Side-chain recognition of a TetR family regulator by a minibinder

The target is a TetR family transcriptional regulator from Lactobacillaceae, possibly a single domain of the protein. Its site is mostly helical and mixes aliphatic and aromatic side chains with polar and charged ones.

Target sequence: MTRQTFYNHFADIYELVEWTAKQATARALANVADYDNWQQGFLNVMQDVQANRYLVINTYQSAYRDLLEKYIYTVLYQYIIKVVERQATGLQVADKHKQFIAHFYSLAFIALIFEWVKDGLKDDPRDIVEQTGVLIQGDFNKALKKYAQ

The starting design is a helical minibinder of 92 residues: LEQLFEIVREQQGMVAQIEDDEKRAEILSYLEQMLDSLEDMAAIFEESERNGNTMSREAFSAFRSAMFRFIYLLSKFDAALEEYEAEEAANN

Co-folded model of the target and the binder:
């Protein structure tokens, strides 16, 4: 069947999505003002979802939800790993610990975004980012200091 | 990107064999729009290569929008094909 053909080439679609997400992050980071924190990256992702709400909601409900997840994860991870690396300046922290912090928070933020999508994007993304900031402000630095040698 | 064009064109050939004229036209319409989105992406990417692998903010936004449009159309194509296959199974 025709769906079988797309499954055989699913990796090509994933590569396109990953490349596009990395380009989105690189362009945002090239504009260096205000990119010392994860909140701007999180807000940027949610605003992109909001701008494409019809496509995002339909994709989330379809068999291709993993493509949406891949895009969002890649953007969030690239933002967060940059924040983690900047906060680790002057500390001796193994790459695996920095990567785990970025991975952990990327998964948490995806969960919040997908709940927001499931609810129909009715909450203001700025409020969600602000509430998340209240909970985790300073936690990246605290974790990095505990990992430091 | 060229591999995605090839995949969509292969699907067009297979779908052309659908006997239900309305379902065939609907599904082919999704595949044609998918090709349109891939053509938009390819044109933007090729322009970027001519400009030393640089892409303006506006061009990248258009590229990203075309990618999500392709994914959306892929989901519509898949759903329409599932609906057709379910109808064929019920009629047999």
């Amino acid at each position: 069947m025709t769906r079988q053909t797309f499954y055989n080439h699913f990796a090509d679609i994933y590569e396109l999505v990953e490349w596009t997400a990395k380009q989105a992050t690189a362009r945002a980071l090239a504009n260096v003002a205000d990119y010392d924190n994860w909140q701007q990256g999180f807000l940027n992702v949610m605003q992109d979802v909001q701008a494409n709400r019809y496509l995002v909601i339909n994709t989330y409900q379809s068999a291709y939800r993993d493509l949406l997840e891949k895009y969002i994860y890649t953007v969030l991870y690239q933002y967060i790993i940059k924040v983690v690396e900047r906060q680790a300046t002057g500390l001796q922290v193994a790459d695996k610990h920095k990567q785990f912090i970025a991975h952990f928070y990327s998964l948490a933020f995806i969960a919040l975004i997908f709940e927001w999508v499931k609810d129909g994007l009715k909450d203001d993304p700025r409020d969600i980012v602000e509430q998340t900031g209240v909970l985790i402000q300073g936690d990246f630095n605290k974790a990095l200091k505990k990992y430091a040698q | 990107l060229e591999q995605l064009f090839e995949i969509v064109r292969e699907q067009q050939g297979m779908v052309a064999q659908i006997e239900d004229d309305e379902k065939r036209a609907e599904i082919l319409s999704y595949l044609e729009q998918m090709l349109d989105s891939l053509e938009d992406m390819a044109a933007i990417f090729e322009e970027s290569e001519r400009n030393g692998n640089t892409m303006s903010r506006e061009a990248f936004s258009a590229f990203r929008s075309a990618m999500f449009r392709f994914i959306y159309l892929l989901s519509k194509f898949d759903a329409a094909l599932e609906e057709y296959e379910a109808e064929e199974a019920a009629n047999n």

All structures and outcomes are computed, so every statement about binding rests on a prediction and not on a measurement. Each variant is made from the reference, the best design so far, and compared with it.

The first variant combines F45→L, R57→E and R64→S. Binder F45 rests on target W19, R57 has no steady partner, and R64 pairs with target D48 and contacts T20 and Y71. Put simply, the edits are predicted to leave binding as before. L45 loses contact, while E57 and S64 only graze target R27 and T20, respectively. The lost salt bridge may contribute little in this pose.

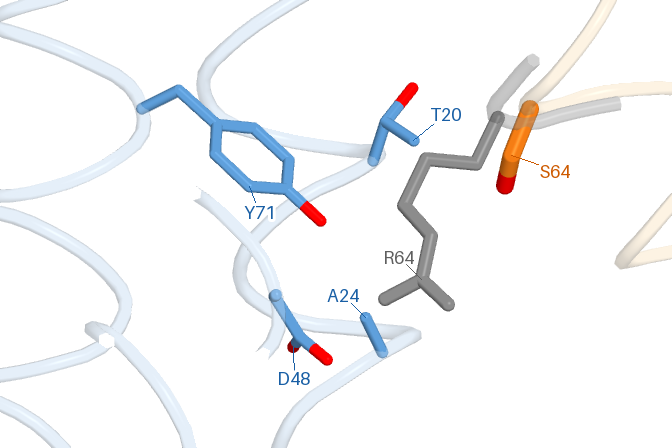
R64→S near target T20, A24, D48 and Y71, with the old side chain gray, the new one orange and target residues blue. Dashes in these pictures mark polar contacts in a single prediction; the discussion ignores those that don't recur across predictions.

M14→Y replaces a helix 1 methionine lying against target T2. With this edit, the binder likely ranks alongside the reference. The ring also reaches target M1, but binder Q11 loses its hydrogen bond to target T5, and the changes may cancel.

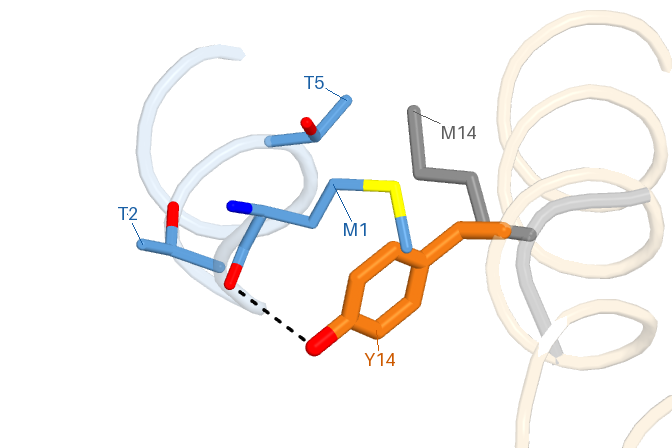
M14→Y with target M1, T2 and T5.

Y72→F removes the hydroxyl from a helix 3 ring that touches target L55 and N58. Predicted binding is essentially unchanged. Phenylalanine keeps both partners, suggesting that the ring makes the contact.

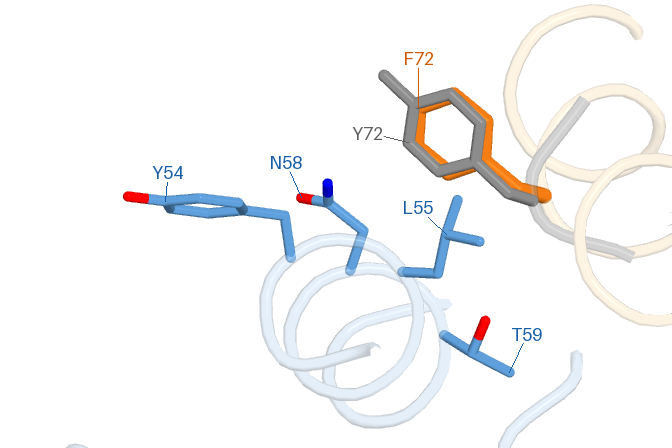
Y72→F with target Y54, L55, N58 and T59.

S75→A alters a helix 3 serine set against target Y64. The computed outcome is flat for binding. Alanine makes the same contact, so this hydroxyl also seems dispensable.

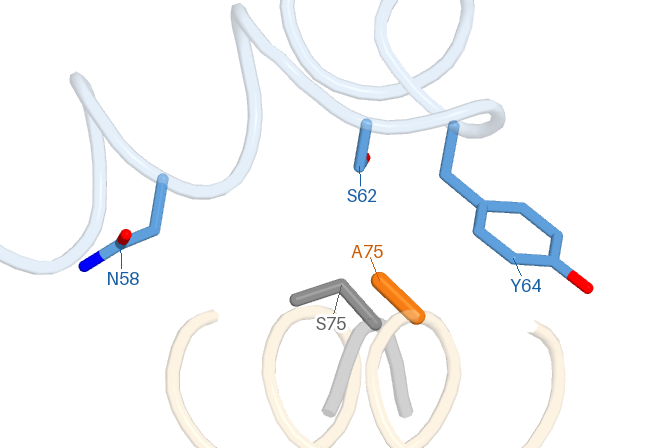
S75→A with target N58, S62 and Y64.

M55→D, R64→K and S75→V come together. The backbone of binder loop residue M55 hydrogen-bonds to target R27, R64 pairs with target D48, and S75 touches target Y64. In the model, this variant behaves as an equivalent binder. D55 loses contact, K64 keeps the salt bridge but leaves target Y71, and V75 adds target N58 and S62. Gains and losses may offset each other.

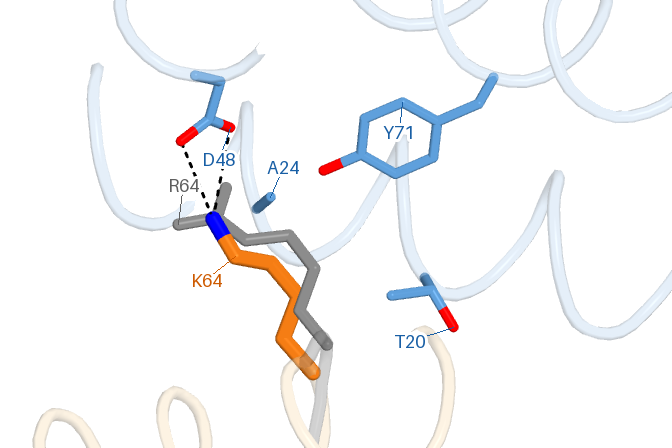
R64→K with target T20, A24, D48 and Y71.

Q3→E changes a helix 1 glutamine resting on target D12. In a word, the prediction is neutral. Glutamate keeps the contact despite bringing like charges together, perhaps because solvent screens them. The reference is still the starting design.

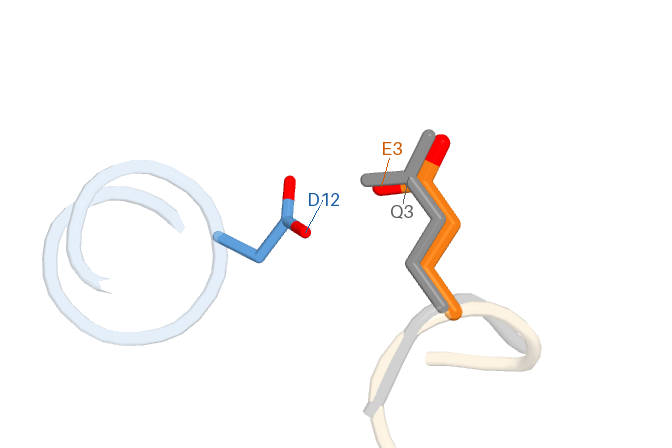
Q3→E with target D12.

The next variant joins Q3→R, Q11→L and F63→W. Binder Q3 touches target D12, Q11 hydrogen-bonds to target T2 and T5 beside F6, and F63, in helix 3, lies on target L16 and W19. Put simply, these edits are predicted to make the binder hold much more tightly, and they are carried into a new reference. The pose shifts. Binder R3 forms a salt bridge with target D12 and reaches L16, L11 lies on target F6, and W63 settles against target T20, A21, A24 and Y71. Complementary charge and broader nonpolar packing plausibly help, but no single edit can be credited.

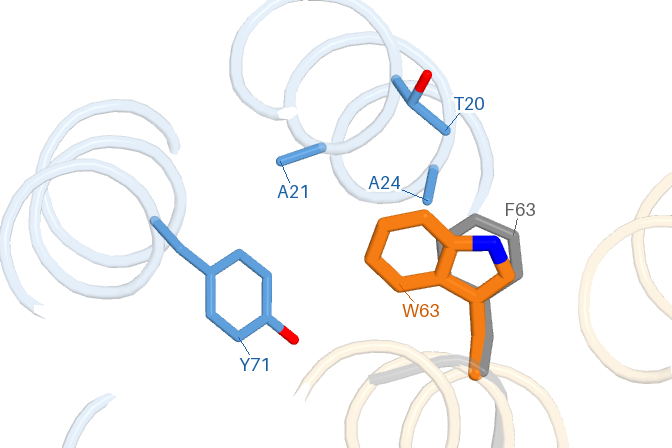
F63→W with target T20, A21, A24 and Y71, the old binder laid onto the new pose.

L81→G removes a side chain late in helix 3 that lies against target T2 and R3. With this edit, the binder likely ranks far below the reference. Glycine makes no steady contact, the pose moves, and binder R3 and L4 come away from target L16. Lost packing, together with glycine's tendency to loosen helices, may unseat this end of the interface.

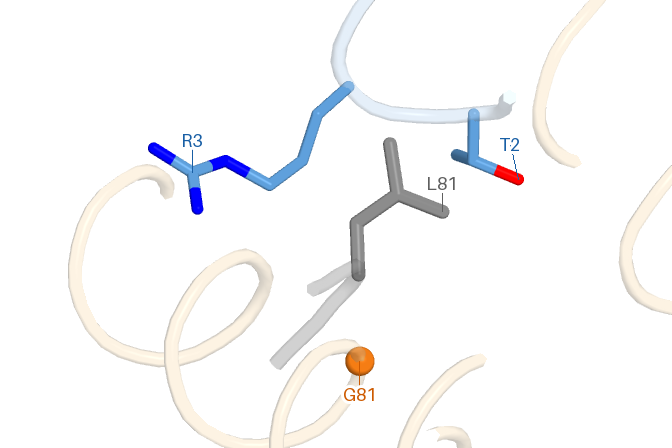
L81→G with target T2 and R3.

R64→Y replaces the helix 3 arginine that, in the current pose, pairs with target D48 and contacts Y71. Binding is reduced, according to the prediction. The new ring lies against target D48, Y71 and V75, and binder R57 takes up a salt bridge with D48, while binder F68 loses that partner. A bulky ring may be a poor neighbour for the carboxylate.

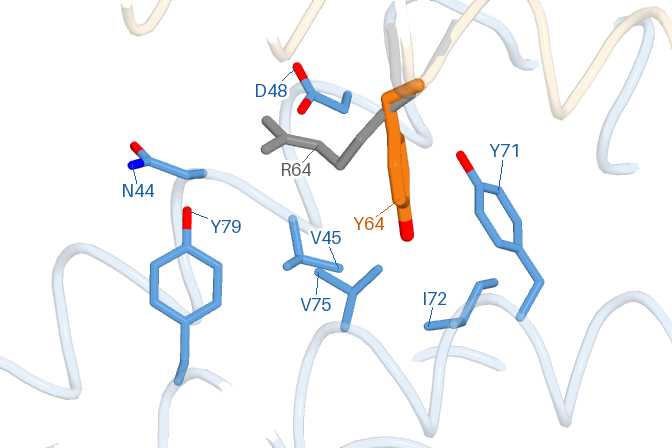
R64→Y with target N44, V45, D48, Y71, I72, V75 and Y79.

R64→N changes the same arginine, again starting from its contacts with target D48 and Y71. The computed outcome is positive for binding, and N64 joins the reference. Asparagine hydrogen-bonds to both residues, and binder R57 engages target N44 and D48. Since R57 does this in the tyrosine variant too, the likelier distinction is a compact amide that suits both polar partners.

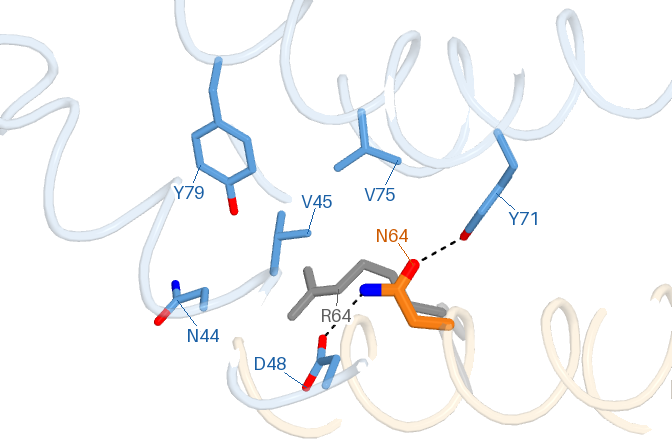
R64→N with target N44, V45, D48, Y71, V75 and Y79.

E10→R reverses the charge of a helix 1 residue that hydrogen-bonds to target H9. The variant is modelled as a binder equivalent to the reference. Arginine rests against the histidine without that bond, suggesting little preference for either charge.

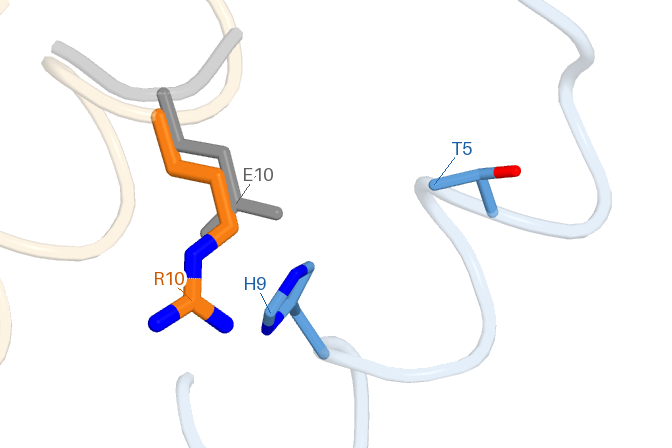
E10→R with target T5 and H9.

E10→V exchanges the same hydrogen-bonding glutamate for a small nonpolar residue. The predicted effect is best summed up as neutral. Valine only brushes target H9, so this contact appears to matter little.

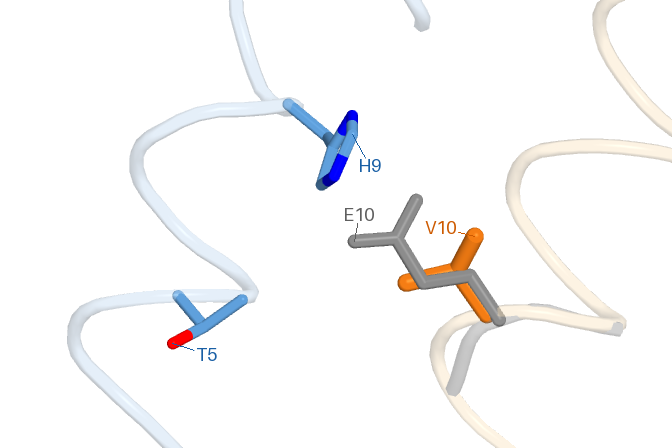
E10→V with target T5 and H9.

F68→M, F77→L and E85→P all fall in helix 3. Binder F68 sits among target D48, V49, N52, V56, L68, Y71 and I72, F77 touches target F6, and E85 hydrogen-bonds to the backbone of target R3. Put simply, the binder is expected to hold less tightly. M68 no longer reaches target L68, Y71 or I72, L77 scarcely meets F6, and P85 loses contact. Reduced aromatic packing or a helix disturbed by proline could be responsible, and the variant does not separate them.

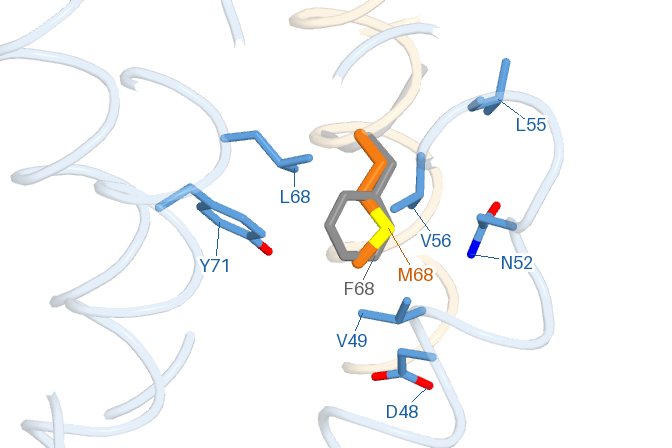
F68→M with target D48, V49, N52, L55, V56, L68 and Y71.

L81→V shortens the leucine lying on target T2 and R3. With this edit, the binder likely ranks level with the reference. Valine gives up T2 but keeps R3. Set beside the glycine result, this suggests that a modest aliphatic side chain is enough.

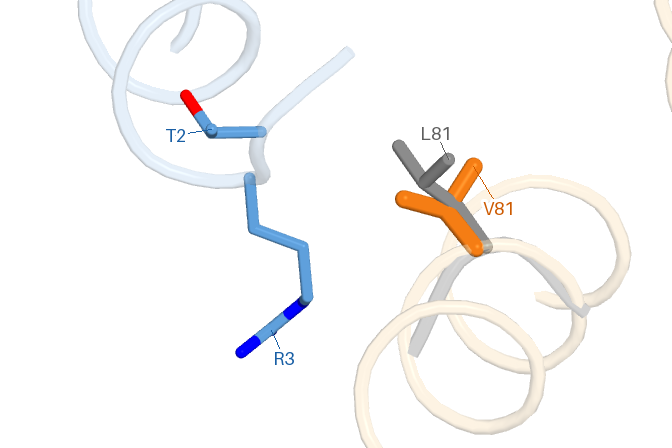
L81→V with target T2 and R3.

E49→Q, M55→E and S56→H alter helix 2 and the following loop. Binder E49 forms a salt bridge with target R27, M55 lies on target A24, R27 and A28 with a backbone hydrogen bond to R27, and S56 grazes target N31. Predicted binding after these edits is reduced. H56 gains a hydrogen bond to N31, but Q49 hardly meets R27, E55 loses contact, and binder F45 leaves target Q23 and A24. The edits probably loosen the cluster around R27, though their shares are unknown. An acidic residue at 55 was tolerated earlier, in a pose where the methionine did not pack on the target.

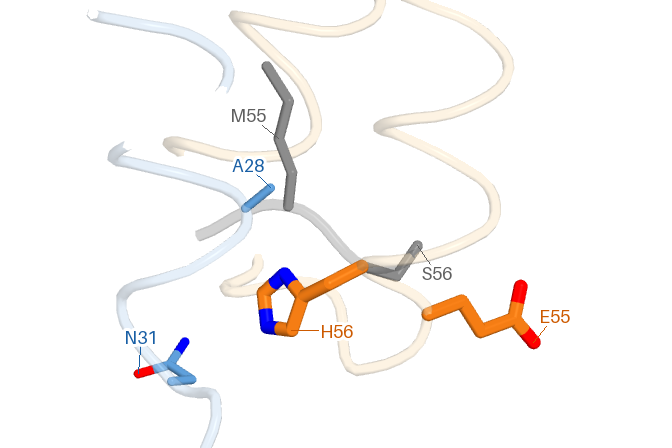
M55→E and S56→H with target A28 and N31, the old binder laid onto the new pose.

The best design overall carries Q3→R, Q11→L, F63→W and R64→N. It is predicted to bind far better than the start, with a confidently modelled interface.

Final sequence: LERLFEIVRELQGMVAQIEDDEKRAEILSYLEQMLDSLEDMAAIFEESERNGNTMSREAFSAWNSAMFRFIYLLSKFDAALEEYEAEEAANN

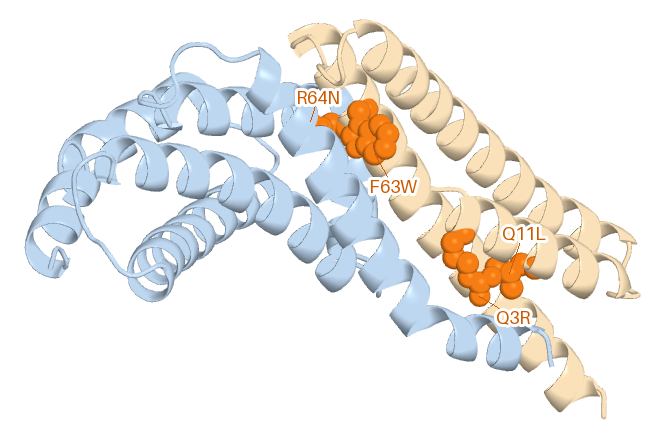
The final complex, with the target pale blue, the binder pale orange and side chains that differ from the start as orange spheres.

The predictions favor a binder that packs along the length of the site and adds well-fitted polar contacts. At the centre, they favor aromatic side chains, with binder W63 against target T20, A24 and Y71, and F68 among target V49, V56, L68 and I72. Binder position 64 does best with a small amide bonding to target D48 and Y71, supported by binder R57. Near the target's N-terminus, they favor leucine or valine at binder position 81, with L11 and F77 on target F6. Binder R3 lies on target L16, although its salt bridge to D12 is absent from the final model. Around target R27, the favored arrangement keeps binder E49 for charge and F45 and M55 for packing. Apart from positions 64 and 81, these preferences rest on grouped edits or modelled contacts.

Binder position 10 appears permissive, as did 14, 72 and 75 in the starting pose. The predictions argue against glycine at 81, tyrosine at 64, combining smaller side chains at 68 and 77 with proline at 85, and stripping both charge and packing from around target R27.